Nanobody design against a Lactobacillaceae tail fiber assembly protein

Target, the tail fiber assembly protein: MNYDNSVLENVYVYEPLNPWGYNVLILNEGEEVPSGCTTIVPPDIDRPKFNSDTQKWESAPASPVAPSEMQQIVIQQAKTIAQMQQMLMQQSKDIAELKGANA

Starting nanobody, numbered sequentially along the chain: QVQLVESGGGLVQAGGSLRLSCTASGRTDSIYDVAWFRQAPGKERDRVSAIRWSDGRTWYHDSVKGRFTISRDNAKNTVYLQMNSLKPEDTAVYYCAAVVRLGSDSRYFRFYWGQGTQVTVSS

Structure prediction before any mutation:
């Protein structure tokens, strides 16, 4: 700019985070709002989470103690299920071989 | 981290004036901007005015230009919003926010909000 500019020409936009929260970006006026960002100002509430369906900020529930423990339980259960599925497939194969041999 | 405390709100007749104050404490050397926002019942929070901490450049929403003036007192770590020619539609809770860069090279910032001060303009 070739003249004294005593005026700010910017806007704030907000990038929602998971599981809640946001980052603030400062754009020059006229810049395109990045994908996944909103111009709706977050209120000062506990654990602000942006709901894209309602276009509103709402309070997220407090994180449960030990979500990593629950994740570990789910992972172990999934491994157990996969092992049982493999055993069932092997049993089905063994049964089919026995039936073919008698047939 | 930055703490902000607003003051100066109240009840005033239309055409009157109020001066809001926002005093910052904590890591005030990290402040990039201070902005005033307002929120009327049932409405979204909107930015009213802002001041760049380093050079004093200002921004005003079109609805308040010529009526509101933002300023800073460096010695007191305080930002003022002088509100003149107040209208009933200026009725809202006014919040100040400190805008702080998340890292020295980050494009991202964080807000630290004050608790808000009520301004009520009666006709």
């Amino acid at each position: 700019m070739n003249y004294d500019n005593s005026v700010l020409e910017n806007v704030y936009v907000y990038e929602p985070l998971n599981p809640w929260g946001y980052n603030v970006l400062i754009l020059n006026e006229g810049e395109e709002v990045p994908s996944g960002c909103t111009t709706i100002v977050p209120p000062d509430i506990d654990r602000p989470k942006f709901n894209s369906d309602t276009q509103k900020w709402e309070s997220a529930p407090a994180s449960p103690v030990a979500p990593s423990e629950m994740q570990q339980i789910v992972i172990q259960q999934a491994k157990t299920i996969a092992q049982m599925q493999q055993m069932l497939m092997q049993q089905s194969k063994d049964i089919a071989e026995l039936k073919g041999a008698n047939a | 981290q930055v703490q902000l405390v607003e003051s100066g709100g109240g009840l005033v007749q239309a055409g009157g004036s109020l001066r809001l104050s926002c005093t910052a404490s904590g890591r005030t050397d990290s402040i990039y901007d201070v902005a005033w926002f307002r929120q009327a019942p049932g409405k979204e929070r909107d930015r009213v005015s802002a001041i760049r901490w380093s050079d004093g450049r200002t921004w005003y929403h079109d609805s308040v230009k010529g009526r509101f003036t933002i300023s800073r007192d460096n010695a007191k770590n305080t930002v003022y919003l002088q509100m003149n020619s107040l209208k009933p539609e200026d009725t809202a809770v006014y919040y100040c926010a400190a805008v702080v860069r998340l890292g020295s090279d980050s494009r991202y910032f964080r807000f630290y909000w004050g608790q808000g001060t009520q301004v009520t303009v009666s006709s």

All structures and binding outcomes here are computed predictions, not measurements.

Round 1. F109L, in CDR3, is predicted to be very damaging. F109 makes a backbone hydrogen bond with V24 in a target strand and rests against V24 and I26. With leucine, no reliable complex emerges, suggesting that the starting arrangement depends on the larger ring. The starting design stays.

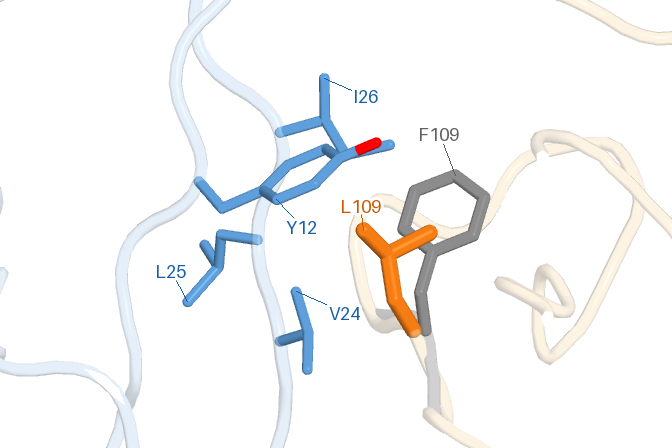
F109L laid onto the earlier pose near target Y12, V24, L25 and I26, with the old side chain gray, the new one orange and target residues blue. These views use one predicted model apiece and draw its polar contacts as dashes; the discussion ignores those that don't recur across predictions.

Round 2. V100A, R107S, F109L and F111L, all in CDR3, together give a better predicted binder. L109 retains the backbone bond to target V24 and the contacts with V24 and I26. Position 107 loses target L25, position 111 loses target Y12, Y14 and V24, and position 100 has no consistent contact either way. The nanobody shifts, giving up contacts from R45 to target P43 and from T58 to target S6. Lost contacts do not explain a gain, but the new placement may accommodate L109. All four changes carry forward.

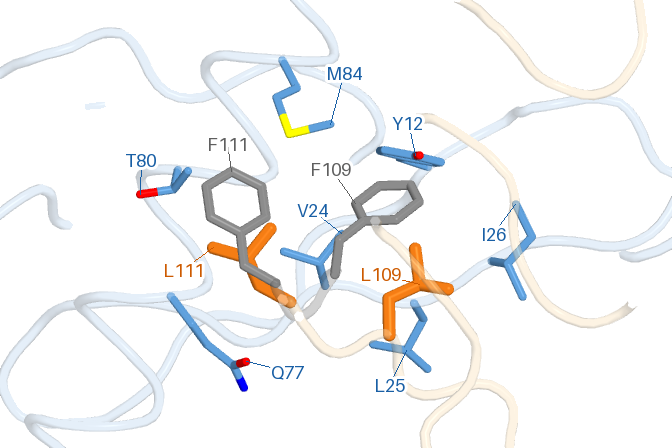
F111L and F109L, with the old binder laid onto the new pose, near target Y12, V24, I26, Q77, T80 and M84.

Round 3. D33K, T58S, Y108F and R110M make a much poorer predicted binder than the best design so far, with no dependable pose. D33 in CDR1 had hydrogen-bonded to target Y12, and Y108 had touched target N23. Reversing the charge at 33 is a plausible cause, though it is not tested alone.

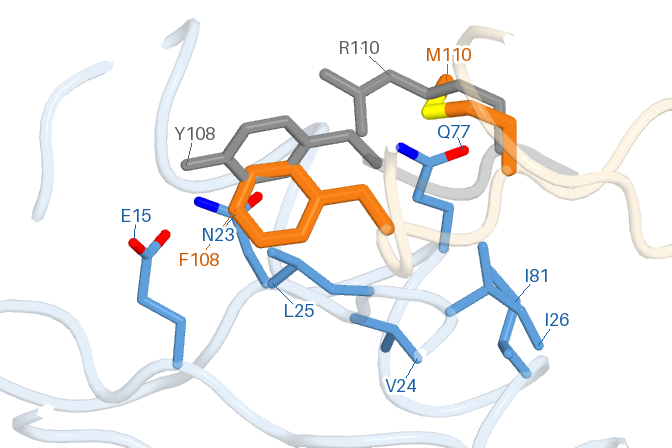
Y108F and R110M laid onto the earlier pose near target E15, N23, V24, L25 and Q77.

Round 4. Restoring phenylalanine with L111F is predicted to do heavy damage. L111 has no persistent contact, whereas F111 meets the target helix at Q77, T80, I81 and M84 and forms a hydrogen bond to Q77 through its backbone. These added contacts do not explain the loss; the ring may be too bulky to let the rest of CDR3 settle. Leucine stays.

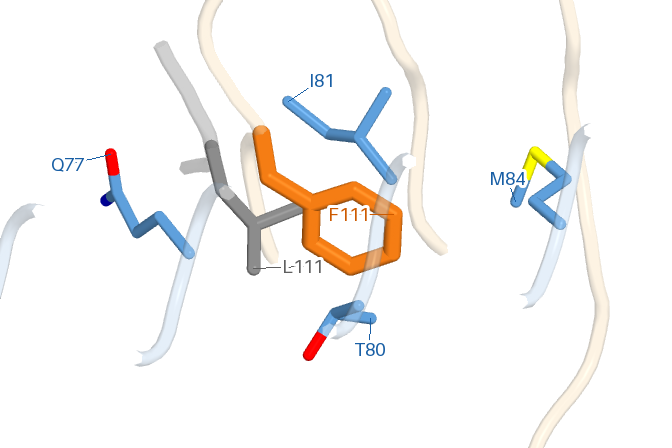
L111F beside target Q77, T80, I81 and M84.

Round 5. With Y32F, S54R, L109D and R110H, the nanobody is a far poorer predicted binder and cannot be placed reliably. Y32 and L109 had both touched target I26, and L109 also V24. Aspartate brings a charge to these nonpolar side chains, a likely penalty, although the other changes may contribute.

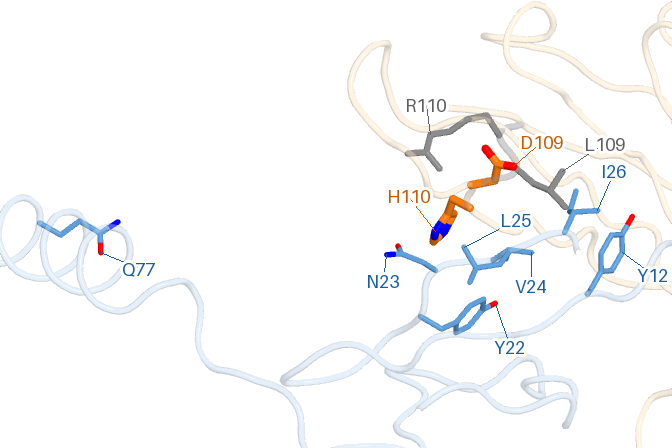
L109D and R110H near target Y12, N23, V24, I26 and Q77.

Round 6. The combination D33N, R52K, R101G and S107G is predicted to be severely damaging, and no convincing complex forms. Of the old residues, D33 bonds to target Y12 and R52 in CDR2 grazes target N10. Asparagine may be a weaker partner for the tyrosine hydroxyl, or the new glycines may loosen CDR3.

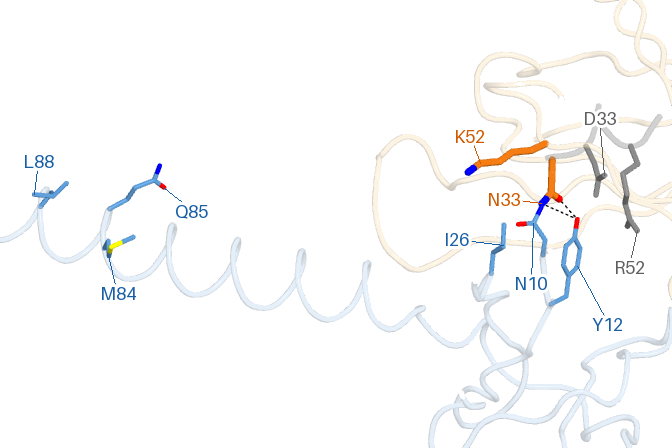
D33N and R52K near target N10, Y12, I26, M84, Q85 and L88.

Round 7. D105S is predicted to be tolerated, leaving binding about the same. Neither residue at this CDR3 position holds a target contact, so the charge seems dispensable. The pose moves and W59 gains a contact with target Q90, without clear benefit. The change is not kept.

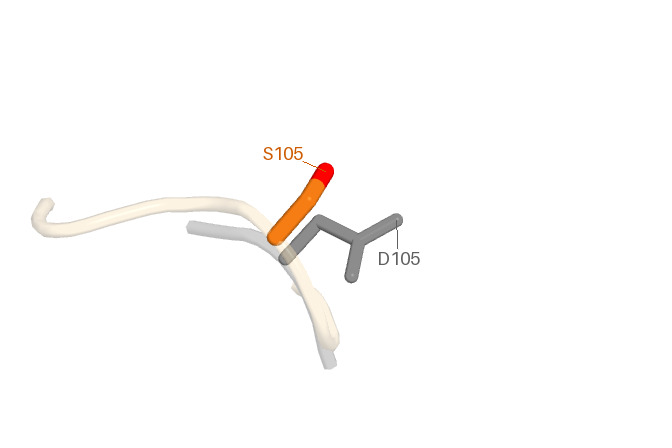
D105S, with no target residue close enough to be drawn.

Round 8. A much poorer predicted binder results from R57Y, S107E, Y108K and L111Y, with no trustworthy pose. Only Y108 had a regular contact, with target N23. Tyrosine returns a ring to position 111, echoing round 4, but the two new charges in CDR3 could also be responsible.

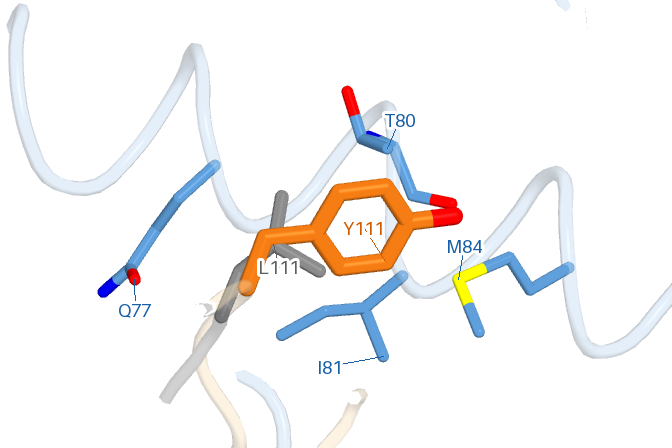
L111Y laid onto the earlier pose beside target Q77, T80, I81 and M84.

Round 9. L109Y yields a poorer predicted binder. Tyrosine preserves the backbone pairing with target V24 and the contacts with V24 and I26, and adds a hydrogen bond from its backbone to target N23. The pose shifts, however. The arrangement adopted in round 2 may suit leucine better than a larger, more polar ring, so L109 stays.

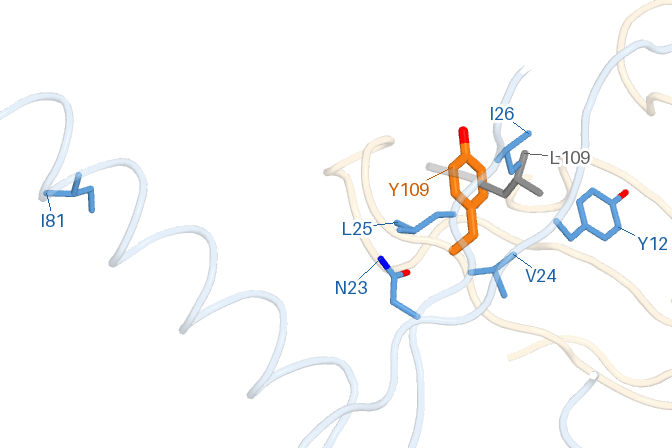
L109Y among target Y12, N23, V24, L25, I26 and I81.

Round 10. R52E, V99T, Y108R and R110N are together predicted to be highly damaging, leaving the placement uncertain. V99 had rested against target Y12, Y108 against N23, and R52 lightly against N10. Threonine makes a nonpolar contact more polar while the other changes rearrange charge, and their effects cannot be separated.

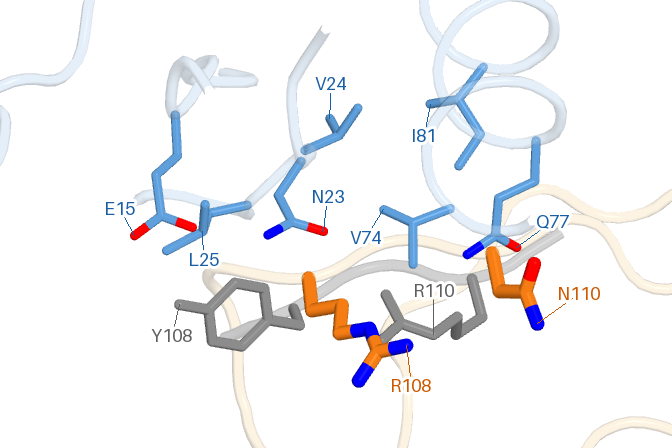
Y108R and R110N laid onto the earlier pose near target E15, N23, L25 and Q77.

Round 11. W59I, in CDR2, makes a far poorer predicted binder. Tryptophan has no consistent contact in the best design so far, while isoleucine touches M87 and Q91 on the target helix. The nanobody moves, and V99 loses target Y12. The broad indole may help set the binding angle in a way that a smaller, branched side chain cannot.

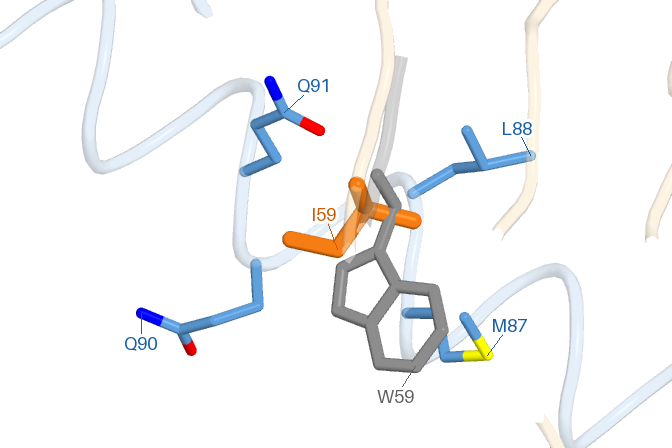
W59I beside target M87, L88, Q90 and Q91.

Round 12. Severe damage is predicted for A97K, at the base of CDR3. Alanine makes no lasting target contact, yet lysine leaves no credible pose. A long, charged side chain may disturb the loop's base or crowd the nearby target helix.

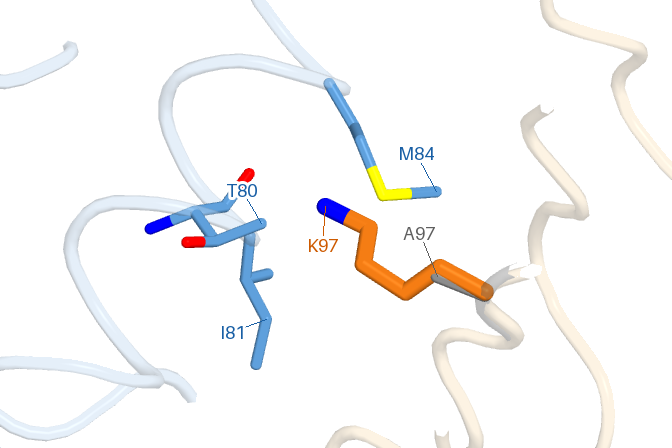
A97K laid onto the earlier pose near target T80, I81 and M84.

Round 13. Y32R, I51F, R52S and Y108R produce a poorer predicted binder. R32 keeps the contact with target I26, and R108 trades target N23 for L25. In a shifted pose, S52 meets target L88, F51 brushes it, and R57 hydrogen-bonds to its backbone. L109 gains target I81, but V99 loses target Y12. The added helix contacts apparently do not make up for what is disturbed.

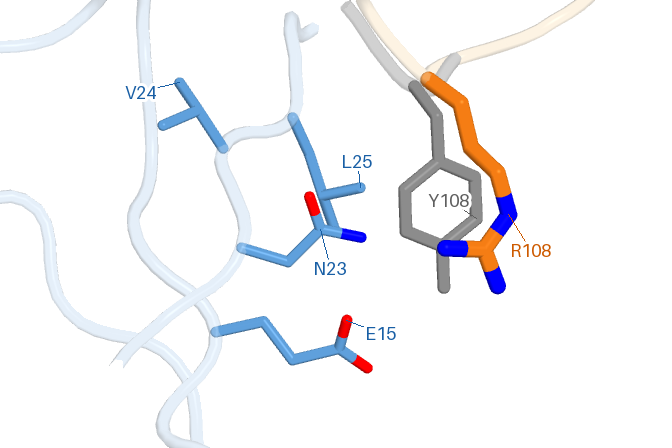
Y108R beside target E15, N23, V24 and L25.

Round 14. L111Q is predicted to be strongly damaging, and no reliable complex is found. Although leucine has no regular contact here, it lies near target I81 and M84, where a polar amide could fit poorly. Taken with round 4, this suggests that the position needs both moderate size and nonpolar character.

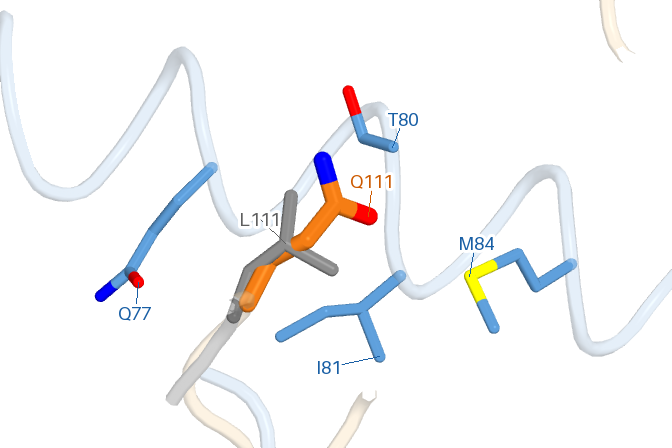
L111Q laid onto the earlier pose beside target Q77, T80, I81 and M84.

Round 15. G103S is predicted to be advantageous and carries forward. Neither glycine nor serine holds a target contact, so the effect is probably indirect, perhaps through a less flexible CDR3. In this design, R52 hydrogen-bonds to target Q85, R101 touches target I26, and L111 sits against target Q77, T80 and I81.

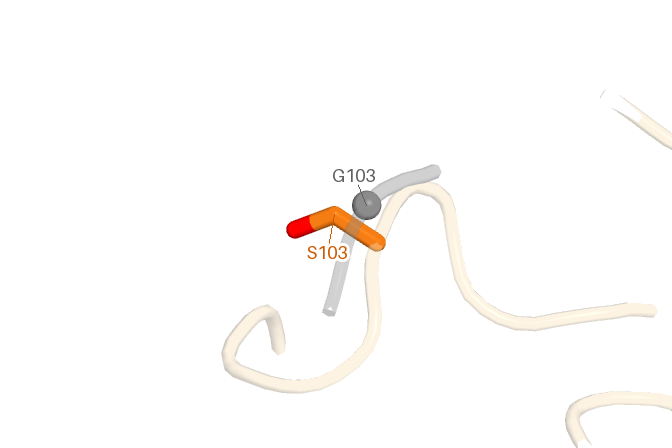
G103S, with no target residue near enough to be drawn.

Round 16. R52Y, R101I, L109V and L111F give a much poorer predicted binder than the new best design so far, with no dependable pose. They replace the arginines that meet target Q85 and I26, shorten the leucine lying against target Y12, V24, L25 and I26, and restore the ring disfavored in round 4. Any of these could contribute, and none is kept.

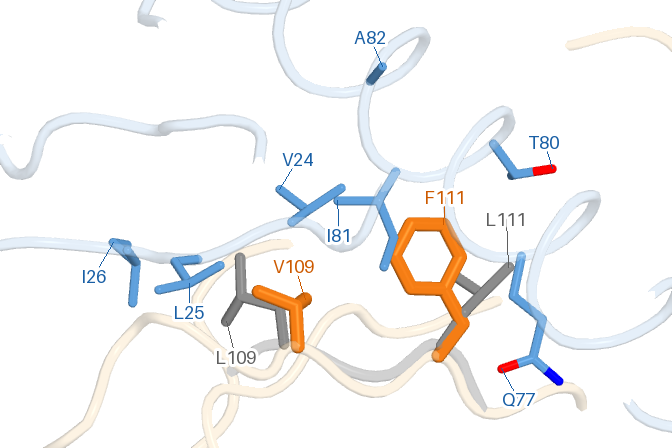
L111F and L109V laid onto the earlier pose near target V24, I26, Q77, T80 and I81.

The best design overall comes from round 15 and carries V100A, G103S, R107S, F109L and F111L. It is a far better predicted binder than the start, with moderate confidence in its modelled interface.

Final sequence: QVQLVESGGGLVQAGGSLRLSCTASGRTDSIYDVAWFRQAPGKERDRVSAIRWSDGRTWYHDSVKGRFTISRDNAKNTVYLQMNSLKPEDTAVYYCAAVARLSSDSSYLRLYWGQGTQVTVSS

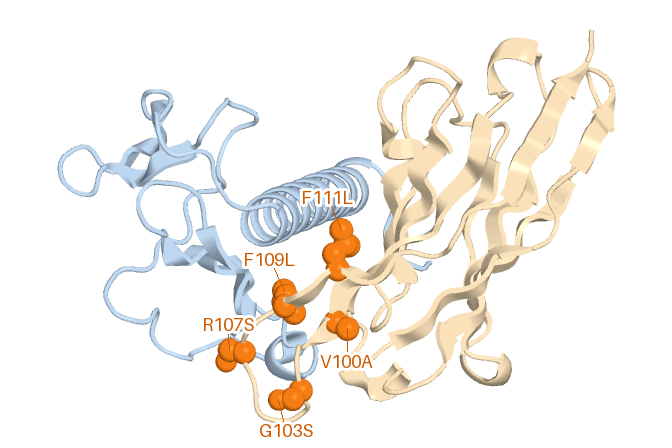
The whole final complex, with the target pale blue, the binder pale orange and side chains that differ from the start as orange spheres.

The predictions favor a binder that engages both the target's strands and its helix from Q77 to Q91. Along the strands, binder L109 and S107 pair through their backbones with target V24 and I26. Binder Y32 and R101 also cover I26, D33 hydrogen-bonds to target Y12, and Y108 bonds to target E15 while touching N23 and L25.

On the helix, the favored surface is largely nonpolar. Binder A35, F37, V99 and L111 share target T80, I81 and M84, while R47, A50, R57 and W59 share target M87 and L88. Hydrogen bonds run from binder R52 to target Q85 and from W59 to target Q90. Many of these binder residues are never changed alone, so their roles rest on the modelled structure.

The clearest predicted preferences are leucine at 109 and 111, tryptophan at 59, a small residue at 97 and serine over glycine at 103. The predictions disfavor tyrosine at 109, phenylalanine or glutamine at 111, isoleucine at 59 and lysine at 97. Leucine at 109 is favored only with its companion changes, and added contacts alone are a poor guide to better predicted binding.